The target is 50S ribosomal protein L18 from Auxenochlorella protothecoides, possibly just one domain of it.

Target sequence: MAGLQKVRPYQLQLFFSNKYAYAQIWKVSGDKHTVAAAASTIEKGLQEGLESTSDKGACARVAQTLAERAQAAGIDTVSWQRKPRQRFHGKVAALVTGLKEAGIKMM

Starting nanobody, numbered straight along the chain: EVQLVESGGGLVQAGGSLRLSCAASGSVSNINAMGWYRQAPGKQRVVVASILSDGGTDYSNSVKGRFTISRDNAKNTVYLQMNSLKPEDTAVYYCWLHKESNEFYWGQGTQVTVSS

Predicted starting complex, target first:
Amino acid sequence: MAGLQKVRPYQLQLFFSNKYAYAQIWKVSGDKHTVAAAASTIEKGLQEGLESTSDKGACARVAQTLAERAQAAGIDTVSWQRKPRQRFHGKVAALVTGLKEAGIKMM
Amino acid sequence: EVQLVESGGGLVQAGGSLRLSCAASGSVSNINAMGWYRQAPGKQRVVVASILSDGGTDYSNSVKGRFTISRDNAKNTVYLQMNSLKPEDTAVYYCWLHKESNEFYWGQGTQVTVSS
């Protein structure tokens, strides 16, 4: 039984569309996963005051909100792996940096 | 608690069409949005399409003009009509649902394979 090695159950997942930015923290247990916290500019409450729901500013808003929700759910550390075709600039950088600045530890 | 069941995947020749369905059951009141994302082998997950409770839609650039998302509110079912399919559309397609209470639900996926 694998009780001697901690599994890192929280994984950050980032998605972008033409209009919206999405960020989710998945809780992974075995071959199942569920969304433990999420934020997206598809939420009307996150759109107020934004010039765009899909630019770097929108990503910063998503990051702040996701951090607050994650912390409220007792999540302070997530794993995030940059995919081979995902570059660390622009929207991705704004979102990841925003999470770090709000106190979410990245492993 | 919400369960999502995807269907409609399969093997299709390039240029063909498929229609995916995702039925939501359980505690399905107060839905904010439903949508689809896909993941090809070795690729990152990409949001494909979304539809809000007010009917607003959004698409990724790669599918805009070819895919249409729609919803049957009476059945709590979202559809993805995929036309002019390309080998690049080959992926597992996952349904998702977001409630106004910030609960997020995720399906198990349906395989779409587009042969050249």
């Amino acid at each position: 039984m694998a009780g001697l090695q901690k599994v890192r159950p929280y994984q950050l997942q980032l998605f972008f569309s033409n209009k919206y930015a999405y960020a989710q923290i998945w809780k992974v247990s075995g071959d199942k996963h569920t969304v433990a916290a999420a934020a997206s500019t598809i939420e009307k409450g996150l759109q107020e005051g934004l010039e765009s729901t899909s630019d770097k500013g929108a990503c910063a808003r998503v990051a702040q909100t996701l951090a607050e929700r994650a912390q409220a759910a007792g999540i302070d550390t997530v794993s995030w792996q940059r995919k081979p075709r995902q570059r660390f600039h622009g929207k991705v950088a704004a979102l990841v940096t925003g999470l770090k600045e709000a106190g979410i530890k990245m492993m | 608690e919400v369960q999502l069941v995807e269907s409609g995947g399969g093997l299709v020749q390039a240029g063909g069409s498929l229609r995916l369905s995702c039925a939501a059951s359980g505690s399905v009141s107060n839905i904010n949005a439903m949508g689809w994302y896909r993941q090809a082998p070795g690729k990152q997950r990409v949001v494909v399409a979304s539809i809000l409770s007010d009917g607003g839609t959004d698409y990724s650039n790669s599918v805009k003009g070819r895919f249409t998302i729609s919803r049957d509110n009476a059945k709590n079912t979202v559809y993805l009509q995929m036309n002019s399919l390309k080998p690049e559309d080959t992926a597992v397609y996952y349904c998702w649902l977001h409630k106004e209470s910030n609960e997020f639900y995720w399906g198990q996926g349906t395989q779409v394979t587009v042969s050249s």

The structures and the effects of mutations alike were computed by modelling and scoring the interface, and none of it was measured in an experiment.

The first mutant carries Ser50 to Thr in CDR2 and His98 to Gln in CDR3. In the template, the nanobody's Ser50 only grazes Tyr20 and Tyr22 of the target, while His98 rests against the target's Glu43. The pair brings no meaningful predicted change, so the template stays. Thr50 still makes only glancing contact, now with Tyr22 and Ile42, and Gln98 touches Ile42 and Glu43 lightly. Both swaps are modest in size and polarity, which probably explains the flat result.

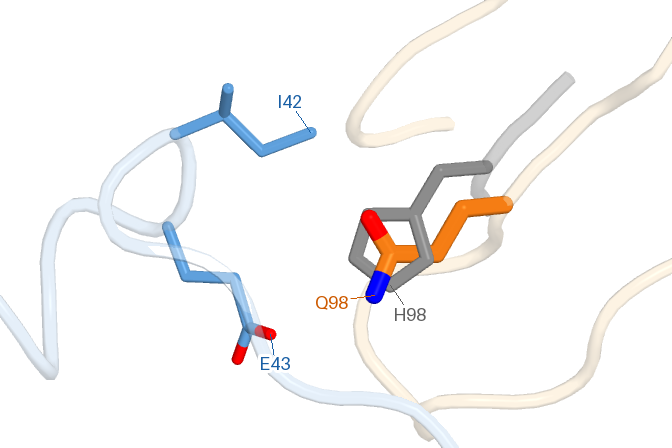
His98 to Gln, with the target's Ile42 and Glu43; the old side chain is gray, the new one orange and the target's residues blue. Dashes in these pictures mark polar contacts in a single prediction; the discussion ignores those that don't recur across predictions.

Next come Asn32 to Leu in CDR1 and Trp96 to Ser in CDR3. Asn32 sits at the edge of Ile42 and Glu43 without really engaging them, and Trp96 stacks against the target's Tyr22. The result is a large predicted gain, and this double mutant becomes the template. Leu32 now lies firmly against Ile42 and Glu43, whereas Ser96 has no lasting contact with the target. A greasy side chain beside Ile42 plausibly helps, but the two mutations arrived together, so the credit can't be divided.

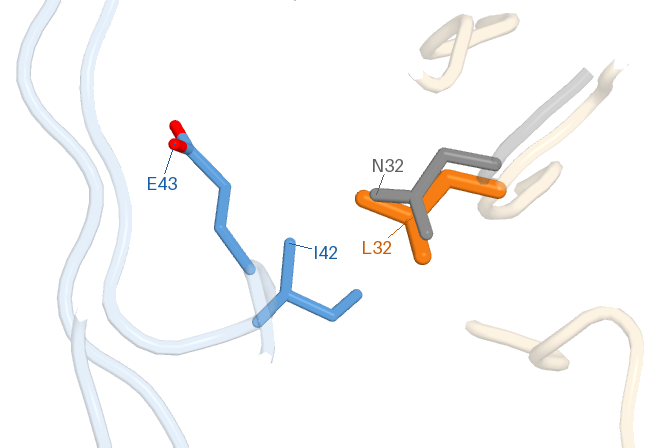
Asn32 to Leu, with the target's Ile42 and Glu43.

The following mutant changes two CDR3 residues, Asn102 to Phe and Phe104 to Tyr. Asn102 leans on the target's Arg69, and Phe104 is packed against Gln24 and Val35. There is no real predicted difference, and the template is kept. Phe102 covers both Glu43 and Arg69, and Tyr104 holds the same two neighbors as Phe104 did. The added contact at 102 earns nothing visible, perhaps because an aromatic ring gains little beside two charged residues.

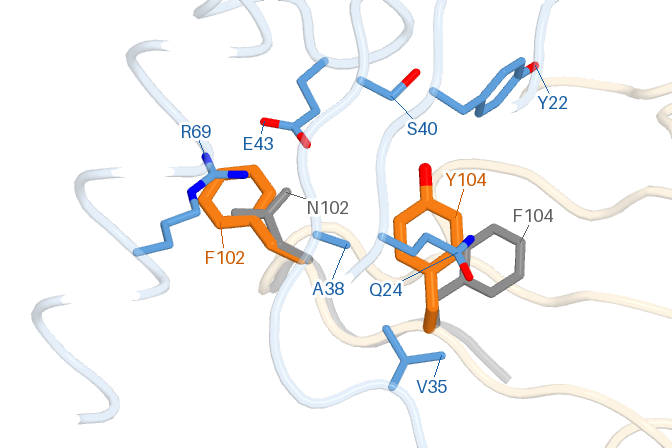
Phe104 to Tyr and Asn102 to Phe, with target residues including Gln24, Val35, Glu43 and Arg69.

Phe104 to Tyr appears again, this time with Tyr59 to Trp in CDR2. The backbone of Tyr59 hydrogen-bonds to the target's Asn18; Phe104 is placed as before. This mutant shows a plain predicted loss and is dropped. The nanobody shifts on the target. Trp59 merely brushes Phe15, and the backbone bonds from positions 57 and 59 are gone, even though Tyr104 picks up a hydrogen bond to Gln24. Since Phe104 to Tyr was neutral in its earlier pairing, suspicion falls on the bulkier Trp59, though no mutant tests it alone.

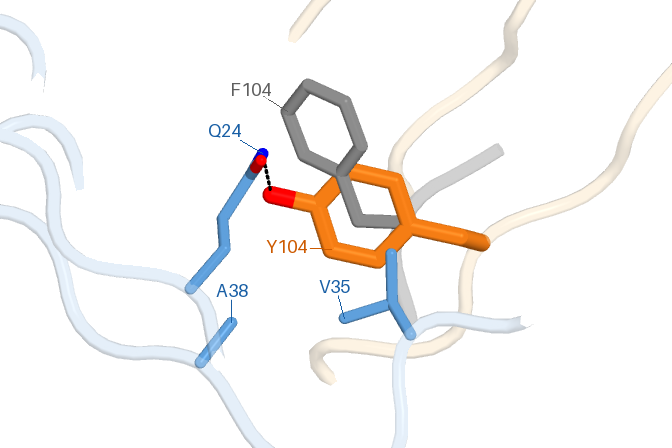
Phe104 to Tyr, with the target's Gln24, Val35 and Ala38.

Now two residues shrink to glycine: Asp54 to Gly in CDR2 and Asn102 to Gly in CDR3. Asp54 forms a salt bridge with the target's Lys44, and Asn102 packs against Arg69. The outcome is a plain predicted gain, and the double mutant is the new template. Gly54 touches nothing steadily and Gly102 has only faint contacts, but His98 now packs on Glu43 and hydrogen-bonds to it, and Ala33 settles on Ile42. One possible reading is that the smaller residues let their neighbors sit better; either mutation could be responsible.

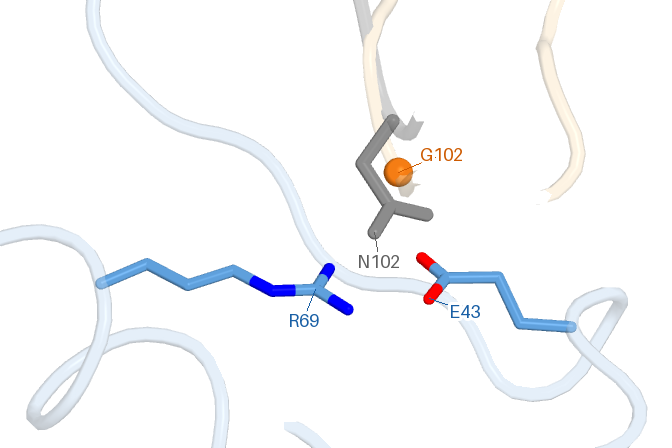
Asn102 to Gly, with the target's Glu43 and Arg69.

On that template, Gly102 to Ala is combined with Phe104 to Glu. Gly102 does little at the interface, while Phe104 still packs on Gln24 and Val35. Surprisingly, there is no clear predicted change, and the template stands. The nanobody is modelled in a different position, with Ala102 against Ser17 and Glu104 barely reaching Tyr20. Because the arrangement differs, the result says little about how a charge would fare in the original site of Phe104.

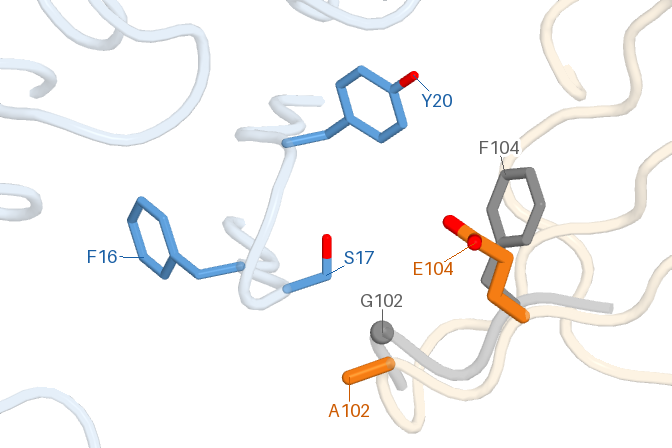
Phe104 to Glu and Gly102 to Ala, with the old binder laid onto the new pose and the target's Phe16, Ser17 and Tyr20.

Another mutant puts the acid back, Gly54 to Asp, and adds Phe104 to Leu. Gly54 has no steady partner, and Phe104 has the contacts just described. This is a large predicted loss, so the template is unchanged. Yet Asp54 regains its salt bridge with Lys44, and Leu104 packs on Gln24, Val35 and also Ala38. The contacts don't explain the drop; they do show that a restored salt bridge is no guarantee of a better prediction.

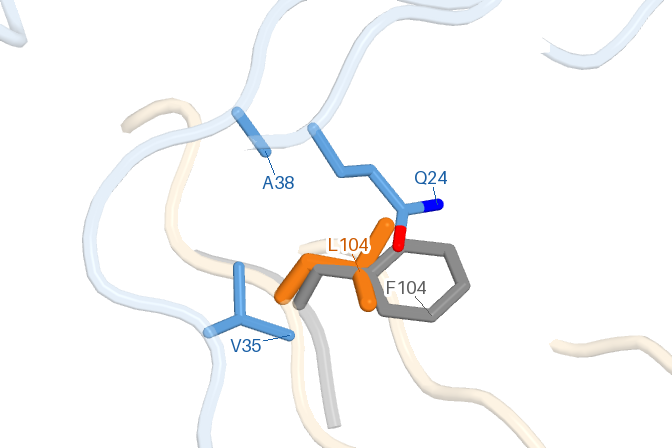
Phe104 to Leu, with the target's Gln24, Val35 and Ala38.

Asp58 to Val in CDR2 comes with Ser101 to Thr in CDR3. The side chain of Asp58 hydrogen-bonds to the target's Ser17 and to the backbone of Lys19, and it also packs on Lys19. Ser101 scarcely meets Arg69. The pair causes a large predicted loss, and the model no longer places the nanobody reliably, leaving no new contacts to interpret. Valine can't make the side-chain hydrogen bonds of Asp58, which is a likely cause.

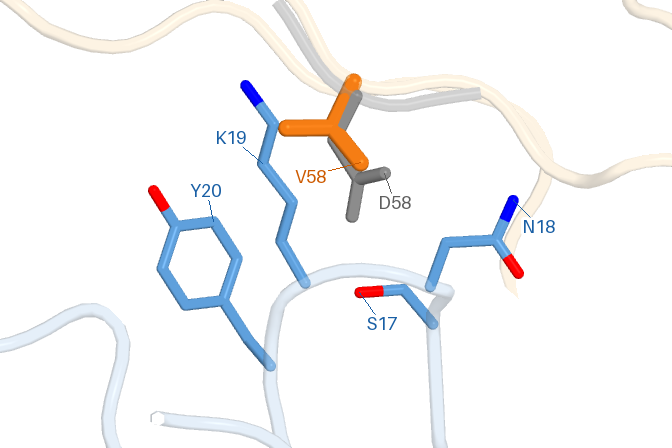
Asp58 to Val, laid onto the earlier design's pose, with the target's Ser17, Asn18, Lys19 and Tyr20.

Asp58 to Ser, paired with Ser101 to Asp, keeps a polar group at 58 but a shorter, uncharged one. The starting contacts are those of the previous mutant. Again the predicted loss is large, without a dependable placement. Polarity alone seems not to replace Asp58, although Asp101 may add trouble of its own.

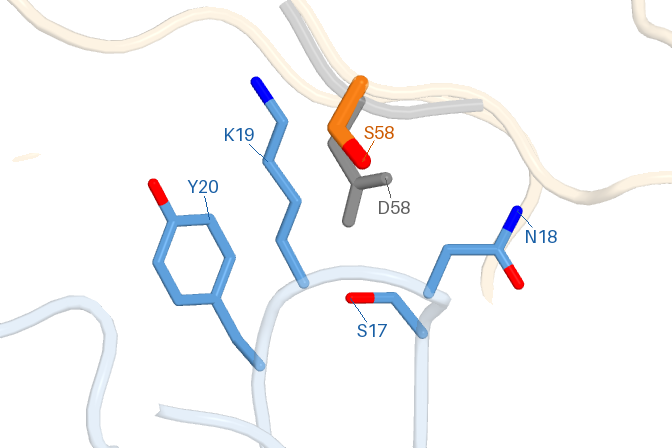
Asp58 to Ser, laid onto the earlier design's pose, with the target's Ser17, Asn18, Lys19 and Tyr20.

Two CDR2 positions change in the next mutant, Ser50 to Gly and Tyr59 to His. Ser50 lightly touches Tyr22 and Ile42, and Tyr59 supplies its backbone hydrogen bond to Asn18. A plain predicted loss follows, and the template holds. Gly50 has no steady contact, and His59 only skims Asn18, with the backbone bond missing. That lost bond is a reasonable suspect, but the two mutations aren't separated.

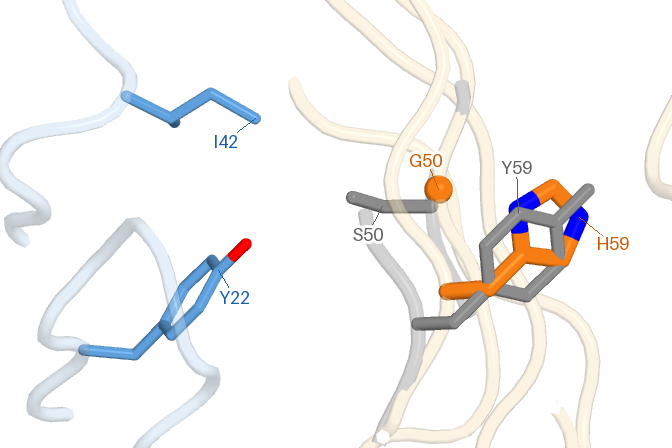
Tyr59 to His and Ser50 to Gly, with the target's Tyr22 and Ile42.

The same two positions then turn aromatic, Ser50 to Phe and Tyr59 to Phe, from the same starting contacts. The predicted loss is large. Phe50 packs on Phe15 and Tyr22, but the nanobody shifts, Ala33 leaves Ile42, and Phe59 just grazes Phe15 without the bond to Asn18. A large ring at 50 may force the shift, so its new contacts come at the expense of older ones.

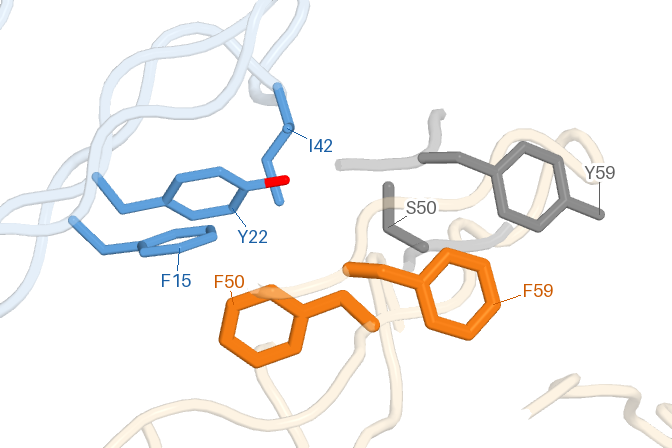
Ser50 to Phe and Tyr59 to Phe, with the target's Phe15, Tyr22 and Ile42.

Ser50 to Ile is joined by His98 to Asn. Ser50 is peripheral, whereas His98 packs on Ile42 and Glu43 and hydrogen-bonds to Glu43. Predicted binding is essentially level, and the template remains. Ile50 touches Tyr22 weakly; Asn98 keeps Ile42 but gives up Glu43. The hydrogen bond to Glu43 therefore looks dispensable, unless Ile50 is quietly compensating.

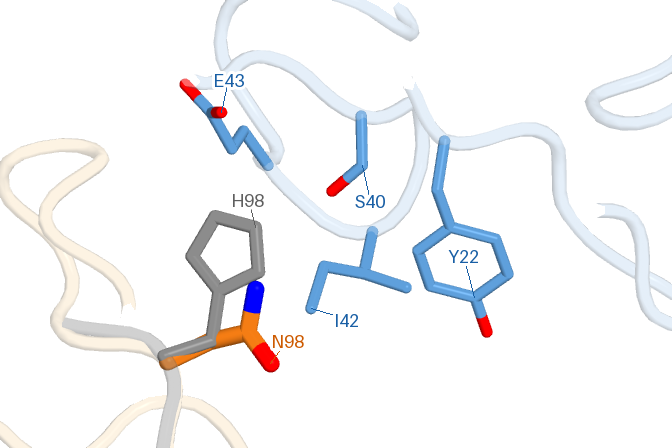
His98 to Asn, with the target's Tyr22, Ser40, Ile42 and Glu43.

Asp58 to Ile is tested with Ser101 to Trp. Asp58 still holds Ser17 and Lys19, and Ser101 still hardly meets Arg69. The mutant takes a large predicted loss, and its position on the target can't be trusted. Like valine, isoleucine offers no side-chain hydrogen bond, though the bulky Trp101 may contribute.

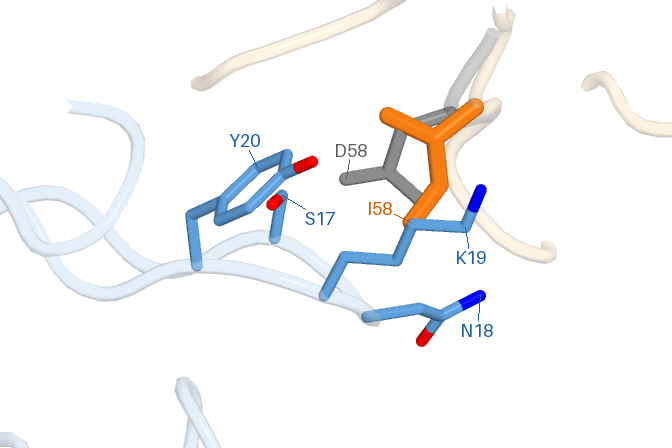
Asp58 to Ile, laid onto the earlier design's pose, with the target's Ser17, Asn18, Lys19 and Tyr20.

In CDR3, His98 to Ile is combined with Phe104 to Val. His98 has its contacts with Ile42 and Glu43, and Phe104 sits on Gln24 and Val35. This gives a plain predicted gain and a new template. Ile98 now packs on Tyr22, and Val104 covers Gln24, Val35 and Ala38. Compact greasy side chains appear to suit these surfaces, but the gain belongs to the pair.

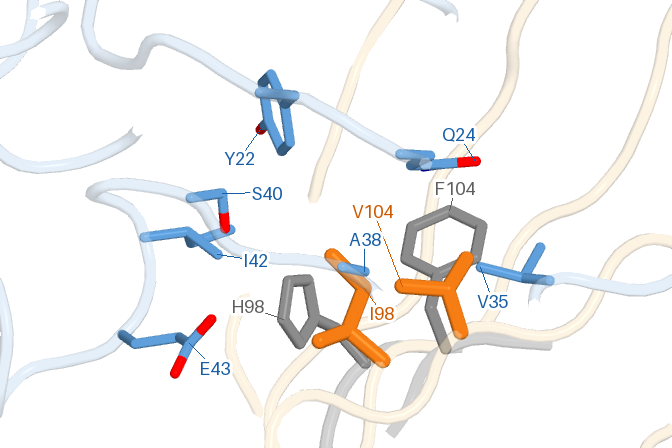
His98 to Ile and Phe104 to Val, with target residues including Tyr22, Gln24, Val35, Ala38 and Ile42.

Ala33 to Pro in CDR1 comes with Tyr59 to Trp. Ala33 packs on Ile42, and Tyr59 makes its backbone bond to Asn18. The predicted loss is large, with no believable placement. Proline stiffens the backbone and may disturb the loop, while Trp59 was also present in an earlier losing mutant.

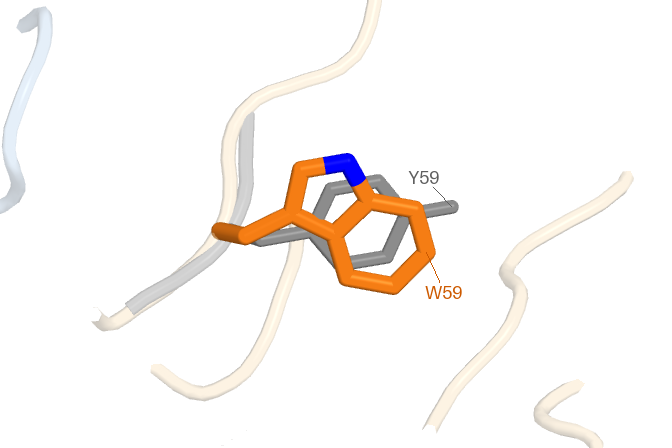
Tyr59 to Trp, laid onto the earlier design's pose, with no target residue close enough to be drawn.

Asp58 to Asn is paired with Tyr59 to Asp. Asp58 bonds to Ser17 and the Lys19 backbone, next to Tyr59 and its bond to Asn18. Here too the predicted loss is large and the modelled position unreliable. Asparagine is close to aspartate in size but lacks its charge, so the charge may matter, with the caveat that Tyr59 changed as well.

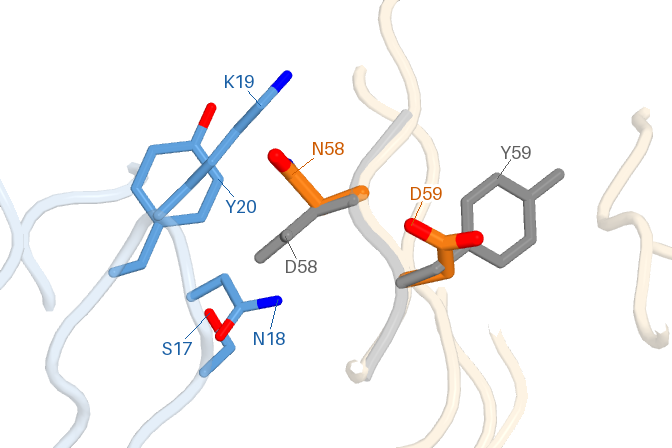
Asp58 to Asn and Tyr59 to Asp, laid onto the earlier design's pose, with the target's Ser17, Asn18, Lys19 and Tyr20.

The best design overall is therefore the template carrying Leu32, Gly54, Ser96, Ile98, Gly102 and Val104, a large predicted gain over the starting nanobody.

Final sequence: EVQLVESGGGLVQAGGSLRLSCAASGSVSNILAMGWYRQAPGKQRVVVASILSGGGTDYSNSVKGRFTISRDNAKNTVYLQMNSLKPEDTAVYYCSLIKESGEVYWGQGTQVTVSS

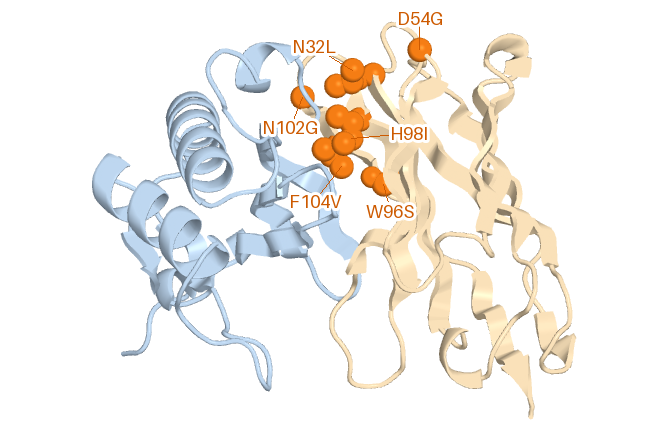
The whole final complex, target pale blue and binder pale orange, with the side chains that differ from the start as orange spheres.

What the predictions favor for this target is an acidic anchor surrounded by compact, greasy contacts. Keep Asp58: Val, Ser, Ile and Asn all come with large losses, though always beside a second mutation. Keep Tyr59 too, since every mutant that changes it loses, again never alone. At 32 and 98, Leu and Ile suit the surface around Ile42 and Tyr22. Val at 104 fits against Gln24, Val35 and Ala38, but Leu there appeared in a heavy loser, so greasiness alone doesn't settle that position. Glycine at 54 and 102 belongs to the winning combination, and the salt bridge from Asp54 to Lys44 isn't worth pursuing for its own sake. Position 50 accepts Thr or Ile without gain; Phe there is best avoided, as is Pro at 33, although neither was tested alone.